Client: My target is an IclR-ED domain-containing protein from Gandjariella thermophila, possibly just one domain of it: MSFLTGNKRGLSNLYLKRKEAALFQEIPPINGYPAVIFDEYADQRSRGACSVAVGMSDTLILAVPVQGTPQTKDPCGIAQQAAGLIIENIKGGV

The starting binder is this nanobody: QVQLQESGGGLVQAGGSLRLSCAASGTVSSIIFMGWYRQAPGKERELVAGITSNGRTKYADSVKSRFTISRDNAKNTVYLQMNSLKPEDTAVYYCAALDIAGRPTFYWGQGTQVTVSS

Computed backbone of the complex, before any changes:
């Protein structure tokens, strides 16, 4: 059985690394697209950094990094907001 | 590379107004969002107001009807008009810009202090 056959929309390679990644968290879909918080090498949230990956299609991931300072207390929320804005821009713009 | 320059913060009494400005420079043609986040001591940085490249605005519920964001595209500058200020609005306000020329990157200003006295 492969847990990678669901509606992960391009996130399959990240799910293969789930046990080995320093940070992997499933989050609610962003604008209807599946999304995870992912960092292969280090959990950098205490330094104000967080990256969100959004599965845009079976072969395409949108990666949205946020870099802040140690005083940035919710970098992952900021990254999720940014991902939503990018998705809106792609869908609504020319 | 994008650089952000904030101005307009300060001390004001409750009920007063302030106007913040943020000018973007550098490679600005692929910025799709500019906006203001704020962070009070001990709290998370939160979106206050933002404006997309196609002109859509977004506001935190706590500032709706009191704050207005606008953009001068010729100057790559956003403004935040803050009216009817409350002590709860006291925070460091950070300008932010989301650029998508390559890897999506969120750029931050240095922050400007807004203090609202009761």
């Amino acid at each position: 059985m492969s847990f990678l056959t669901g509606n992960k929309r391009g996130l399959s390679n990240l799910y293969l690394k789930r046990k080995e990644a320093a940070l992997f968290q499933e989050i609610p879909p962003i604008n209807g697209y599946p999304a995870v918080i992912f960092d292969e090498y280090a959990d950098q949230r205490s330094r104000g950094a967080c990256s969100v990956a959004v599965g845009m299609s079976d072969t395409l991931i949108l990666a949205v990094p946020v870099q802040g300072t140690p005083q940035t207390k919710d970098p992952c929320g900021i990254a999720q907001q940014a991902a939503g804005l990018i998705i809106e821009n792609i869908k609504g713009g020319v | 590379q994008v650089q952000l320059q904030e101005s307009g913060g300060g001390l004001v009494q409750a009920g007063g107004s302030l106007r913040l400005s943020c000018a973007a420079s550098g490679t600005v043609s692929s910025i799709i969002f500019m906006g203001w986040y704020r962070q009070a001591p001990g709290k998370e940085r939160e979106l206050v107001a933002g404006i997309t490249s196609n002109g859509r605005t977004k506001y935190a519920d706590s500032v709706k009807s009191r704050f207005t964001i606008s953009r001068d595209n010729a100057k790559n500058t956003v403004y935040l008009q803050m009216n009817s200020l409350k002590p709860e609005d006291t925070a460091v306000y950070y300008c932010a810009a989301l650029d998508i020329a390559g890897r999506p990157t969120f750029y931050w200003g240095q922050g400007t202090q807004v203090t609202v006295s009761s």

Where does it sit?

Consultant: Against a target helix presenting hydrophobic Ile78, Ala82, Leu85 and Ile86 alongside polar Gln81, Glu88 and Asn89. A strand carrying Pro65 and a loop from Gln71 to Asp74 extend the site. Numbering is sequential along each chain, with no antibody scheme. All structures and effects discussed here are computed predictions, plausible but unverified by experiment.

Client: The first trial changes isoleucine 100 to tryptophan and proline 104 to lysine in the binder's CDR3. Both original residues rest on target Ile86. What happens?

Consultant: The pair is predicted to destabilize the complex, and the binder has no reliable placement. Added bulk or charge may suit this hydrophobic spot poorly, but the two effects cannot be separated. The starting design remains the template, the best so far, on which each trial builds.

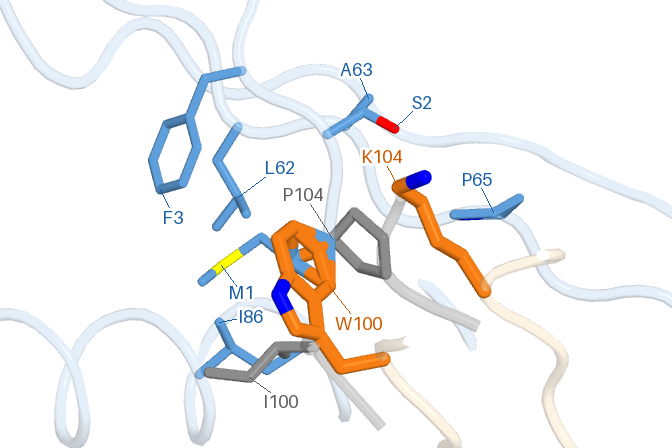
Isoleucine 100 to tryptophan and proline 104 to lysine, with old side chains gray, new ones orange, and target residues including Pro65 and Ile86 blue. Throughout, dashed lines are the polar contacts of just the one model drawn; the text goes by what most predictions agree on, which may be fewer bonds.

Client: What about asparagine 54 to arginine in CDR2, with aspartate 99 to serine in CDR3? Neither starts with a consistent target contact.

Consultant: Together they are predicted to stabilize the complex, and both enter the template. Arg54 hydrogen-bonds to the backbone of target Gly93 and lies against Val94, which binder Arg56 now touches too. Ser99 makes no lasting contact. Arginine's reach is a plausible explanation, though neither substitution is tested alone.

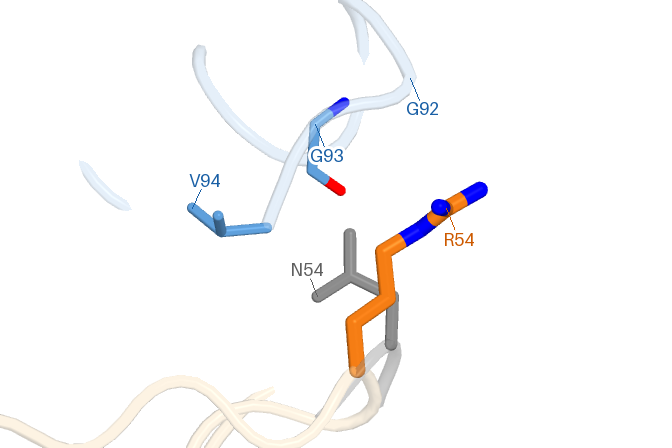
Asparagine 54 to arginine, beside target Gly92, Gly93 and Val94.

Client: And serine 53 to asparagine? That CDR2 serine only grazes target Asn89.

Consultant: The prediction is a more stable complex, so Asn53 is kept. It still only grazes Asn89, while binder Arg45, in the framework, gains a hydrogen bond between its backbone and that of target Lys73. The local contacts don't explain the gain.

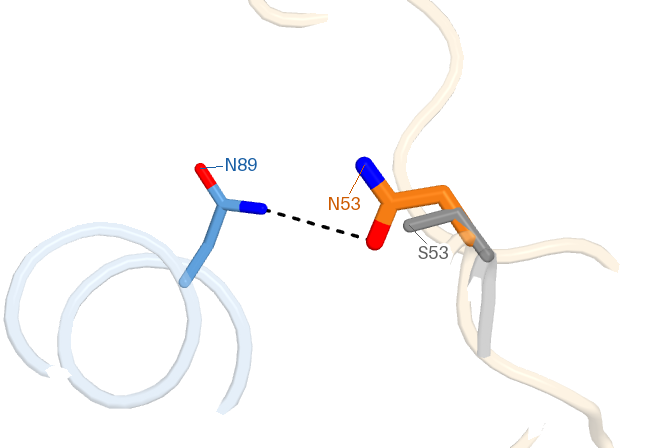
Serine 53 to asparagine, near target Asn89.

Client: Suppose we combine phenylalanine 33 to tyrosine with phenylalanine 106 to valine. The first ring, in CDR1, covers target Leu85; the second, in CDR3, meets Ile78 and Ala82.

Consultant: That is predicted to destabilize the complex greatly, leaving no dependable pose. One substitution adds a hydroxyl at a hydrophobic contact and the other removes a ring. This trial alone cannot say which matters.

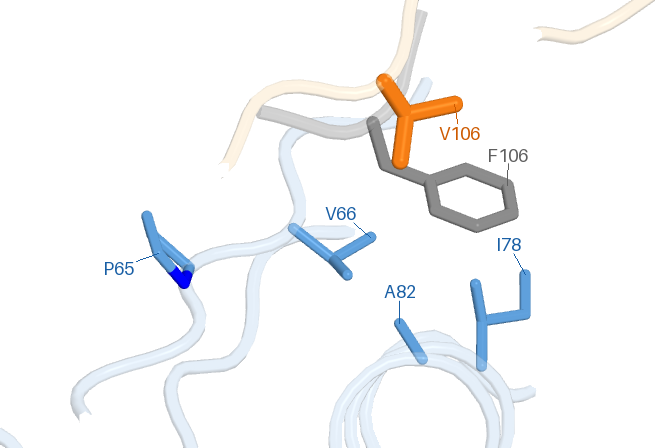
Phenylalanine 106 to valine, with target Pro65, Val66, Ile78 and Ala82.

Client: In CDR1, Ile32 sits against target Ile86 and Asn89. How does isoleucine 32 to leucine fare?

Consultant: A large destabilization is predicted. Leucine touches the same residues, but binder Arg45 loses its backbone bond to target Lys73, and binder Leu98 loses contact with target Leu85. Moving the side chain's branch point may shift how the whole binder sits.

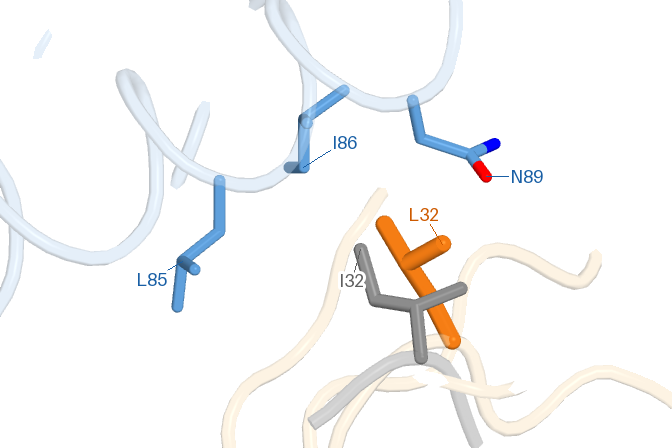
Isoleucine 32 to leucine, with target Leu85, Ile86 and Asn89.

Client: What of phenylalanine 33 to tryptophan with proline 104 to phenylalanine, at the contacts with target Leu85 and Ile86 respectively?

Consultant: These substitutions are expected to destabilize the complex severely. No trustworthy arrangement emerges. Both add bulk, so crowding at either position is possible.

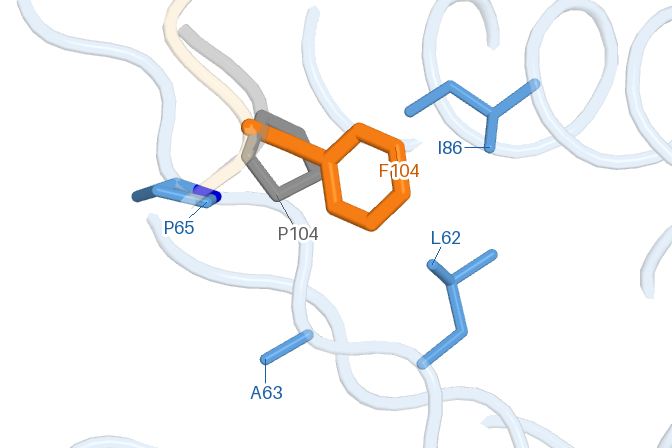
Proline 104 to phenylalanine, with target Leu62, Ala63, Pro65 and Ile86.

Client: And proline 104 to tryptophan alone, at that same contact with target Ile86?

Consultant: It is predicted to leave the complex far less stable, with the binder's position uncertain. The large ring may not fit, or CDR3 may need proline's constrained backbone to hold its shape.

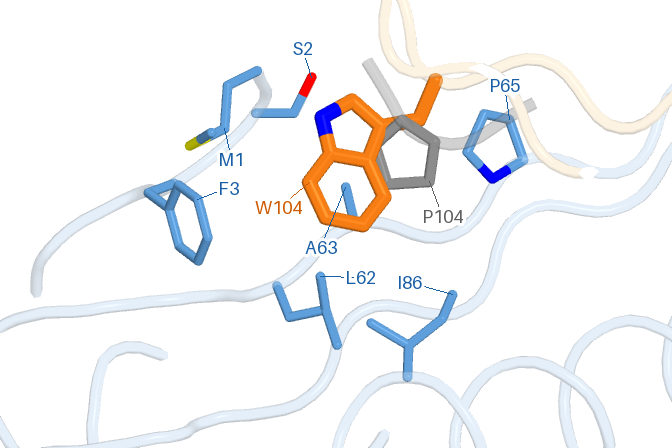
Proline 104 to tryptophan, with target residues including Leu62, Pro65 and Ile86.

Client: What does phenylalanine 106 to valine do alone? The ring lies on target Ile78 and Ala82.

Consultant: It is predicted to stabilize the complex greatly, and Val106 joins the template. Valine only brushes target Pro65, Val66 and Ala82, so the smaller side chain may let the surrounding interface settle better. This also points to Tyr33 as the problem in the earlier pairing.

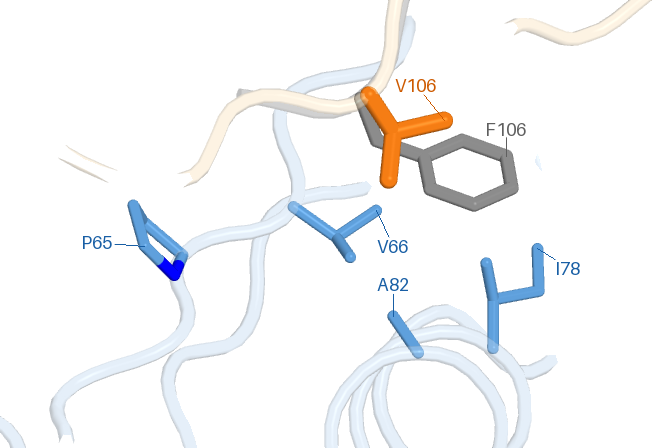
Phenylalanine 106 to valine, among target Pro65, Val66, Ile78 and Ala82.

Client: How about alanine 101 to serine, at a CDR3 position with no regular target contact?

Consultant: Predicted stability is essentially unchanged, so the template keeps alanine. Serine finds no steady partner either, which probably explains the indifference, although binder Arg45 loses a hydrogen bond to target Thr72.

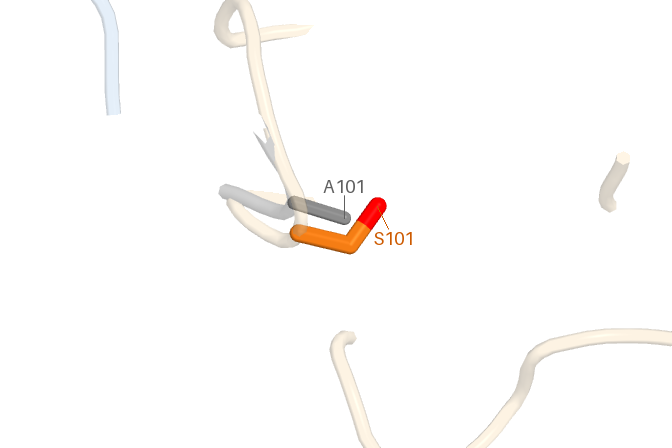
Alanine 101 to serine, with no target residue close enough to draw.

Client: Take proline 104 to alanine, again where the binder meets target Ile86. What follows?

Consultant: The complex is predicted to be strongly destabilized, and no reliable pose is found. Since small and large replacements both fare badly, bulk cannot be the whole explanation. Proline probably shapes the loop.

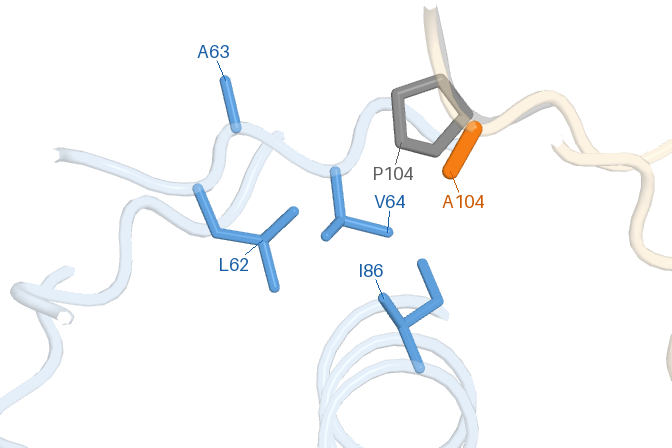
Proline 104 to alanine, overlaid on the template's pose near target Leu62, Ala63, Val64 and Ile86.

Client: Leu98 in CDR3 touches target Ala82, Leu85 and Ile86. What about leucine 98 to arginine?

Consultant: That is predicted to destabilize the complex sharply. The new contacts are uncertain, but burying a charge on this hydrophobic face would likely be costly.

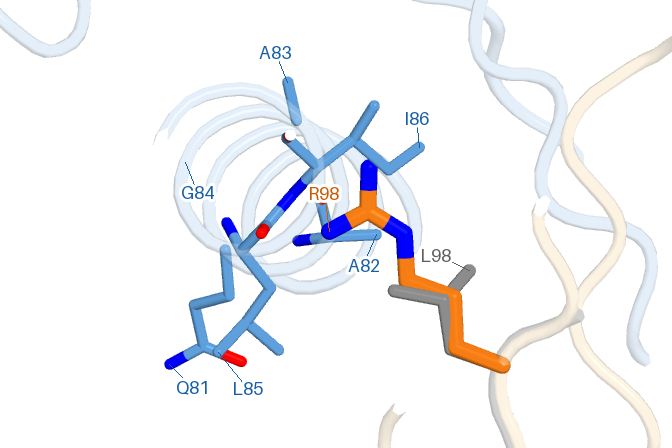
Leucine 98 to arginine, overlaid on the template's pose beside target Gln81 through Ile86.

Client: And lysine 58 to threonine? This CDR2 lysine lies along target Leu85 and forms a salt bridge with Glu88.

Consultant: The complex is predicted to be about as stable as before, and lysine stays. Threonine keeps neither contact, and binder Arg103 comes away from target Pro65. The salt bridge seems dispensable, perhaps because water competes for those charges.

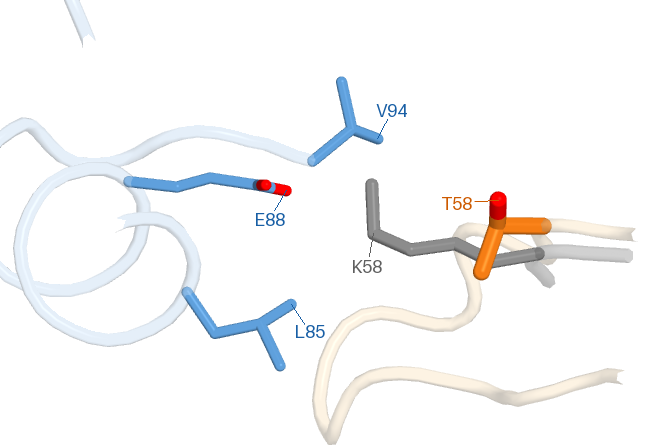
Lysine 58 to threonine, with target Leu85, Glu88 and Val94.

Client: What about arginine 56 to valine in CDR2? It pairs with target Glu88 in the starting design, but has no persistent contact in the current template.

Consultant: The substitution is predicted to destabilize the complex. Valine also lacks a steady partner, and binder Gln39 loses its packing against target Lys73. Contacts at position 56 offer no explanation.

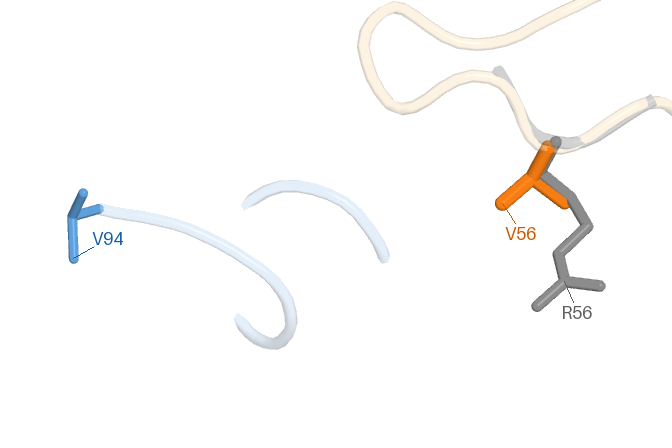
Arginine 56 to valine, near target Val94.

Client: How does leucine 98 to tyrosine fare, where leucine meets target Ala82, Leu85 and Ile86?

Consultant: A much less stable complex is predicted, without a credible placement. Like arginine, tyrosine is larger and more polar than leucine, and either property could be the trouble.

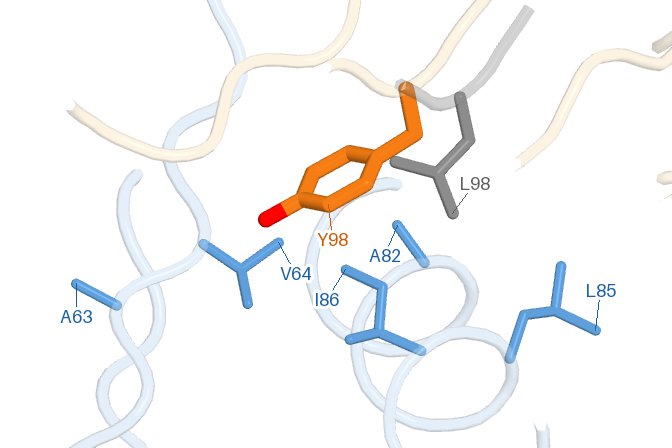
Leucine 98 to tyrosine, with target residues including Ala82, Leu85 and Ile86.

Client: Consider arginine 103 to glycine with valine 106 to phenylalanine, both in CDR3. The arginine leans on target Pro65, and the valine skims Pro65, Val66 and Ala82.

Consultant: Together they are predicted to destabilize the complex heavily. Gly103 has no lasting contact, while Phe106 presses on target Val66, Ile78 and Ala82. Binder Arg45 loses its hydrogen bond to target Thr72, and binder Ile100 leaves target Ile86. Restoring the ring reverses an earlier gain and probably contributes, though glycine may also loosen the loop.

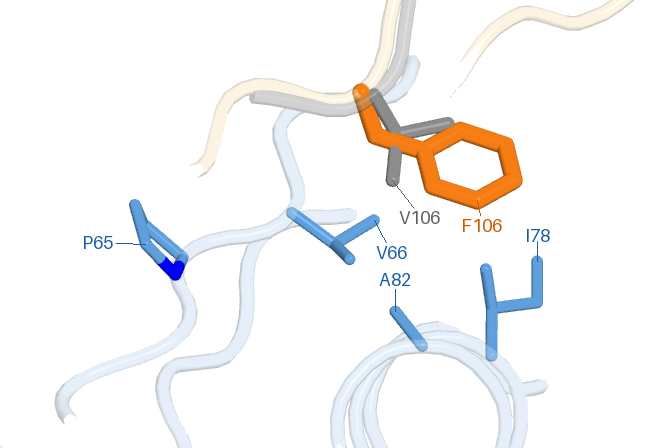
Valine 106 to phenylalanine, with target Pro65, Val66, Ile78 and Ala82.

Client: What happens with phenylalanine 33 to alanine, where the ring covers target Leu85?

Consultant: The prediction is a major destabilization. Alanine hardly reaches Leu85. In the framework, Gln39 loses its contact with target Lys73, and Arg45 loses both its backbone bond to Lys73 and its packing on target Ile78. The ring may help seat the entire binder.

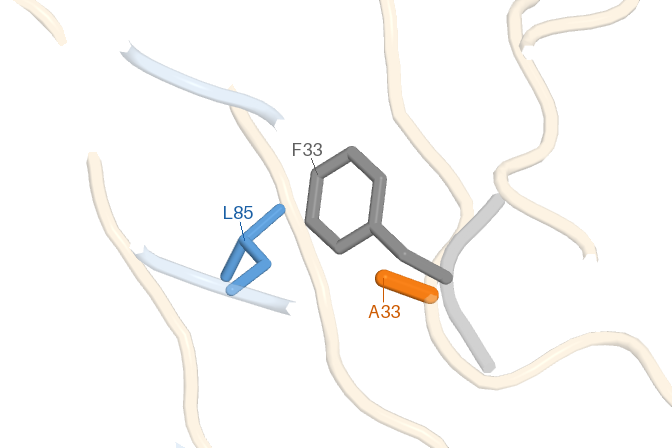
Phenylalanine 33 to alanine, opposite target Leu85.

Client: And lysine 58 to isoleucine with leucine 98 to serine? The lysine meets target Leu85 and Glu88, and the leucine meets Ala82, Leu85 and Ile86.

Consultant: This pair is predicted to destabilize the complex greatly, and its pose is unresolved. Losing Leu98 is the likelier cause, given the earlier single substitutions, but Ile58 may contribute.

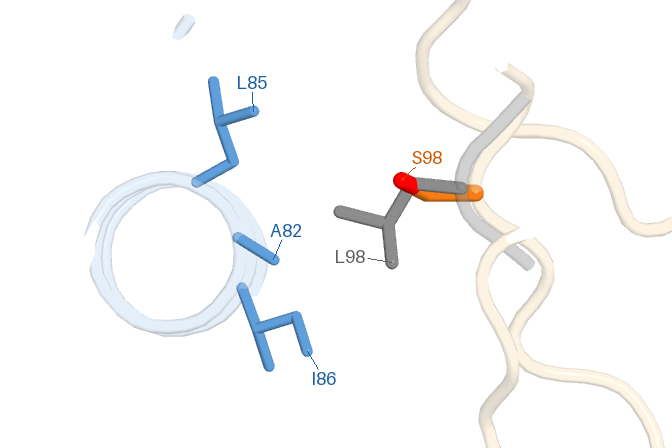
Leucine 98 to serine, overlaid on the template's pose with target Ala82, Leu85 and Ile86.

Client: Which design comes out best overall?

Consultant: The template carrying Asn53, Arg54, Ser99 and Val106. Its interface is confidently modelled, and its complex is predicted to be far more stable than the starting one.

Its sequence is: QVQLQESGGGLVQAGGSLRLSCAASGTVSSIIFMGWYRQAPGKERELVAGITNRGRTKYADSVKSRFTISRDNAKNTVYLQMNSLKPEDTAVYYCAALSIAGRPTVYWGQGTQVTVSS

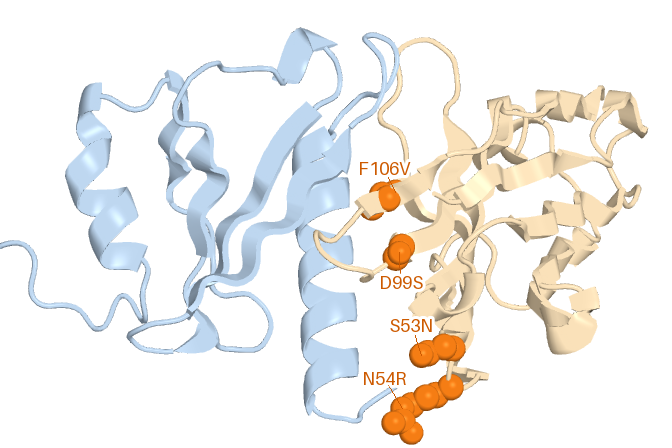
The whole final complex, with the target pale blue, the binder pale orange and side chains that differ from the start as orange spheres.

Client: So what does this target want from a binder?

Consultant: The predictions favor closely fitted hydrophobic side chains over the target's helix: binder Ile32 on Ile86, Phe33 on Leu85, and Leu98 across Ala82, Leu85 and Ile86. They also favor proline at 104 and compact valine over phenylalanine at 106.

Around that core, the modelled framework holds target Ile78 through Tyr37, Arg45 and Trp108, and hydrogen-bonds to the neighboring loop through Gln39 and Arg45. In CDR2, the predictions favor Asn53, Arg56 and, as tested together with Ser99, an Arg54 that reaches target Val94. The binder tolerates threonine at 58 and serine at 101.

They argue against large or polar residues at 98, shrinking or adding to the ring at 33, replacing Pro104, and even exchanging isoleucine for leucine at 32.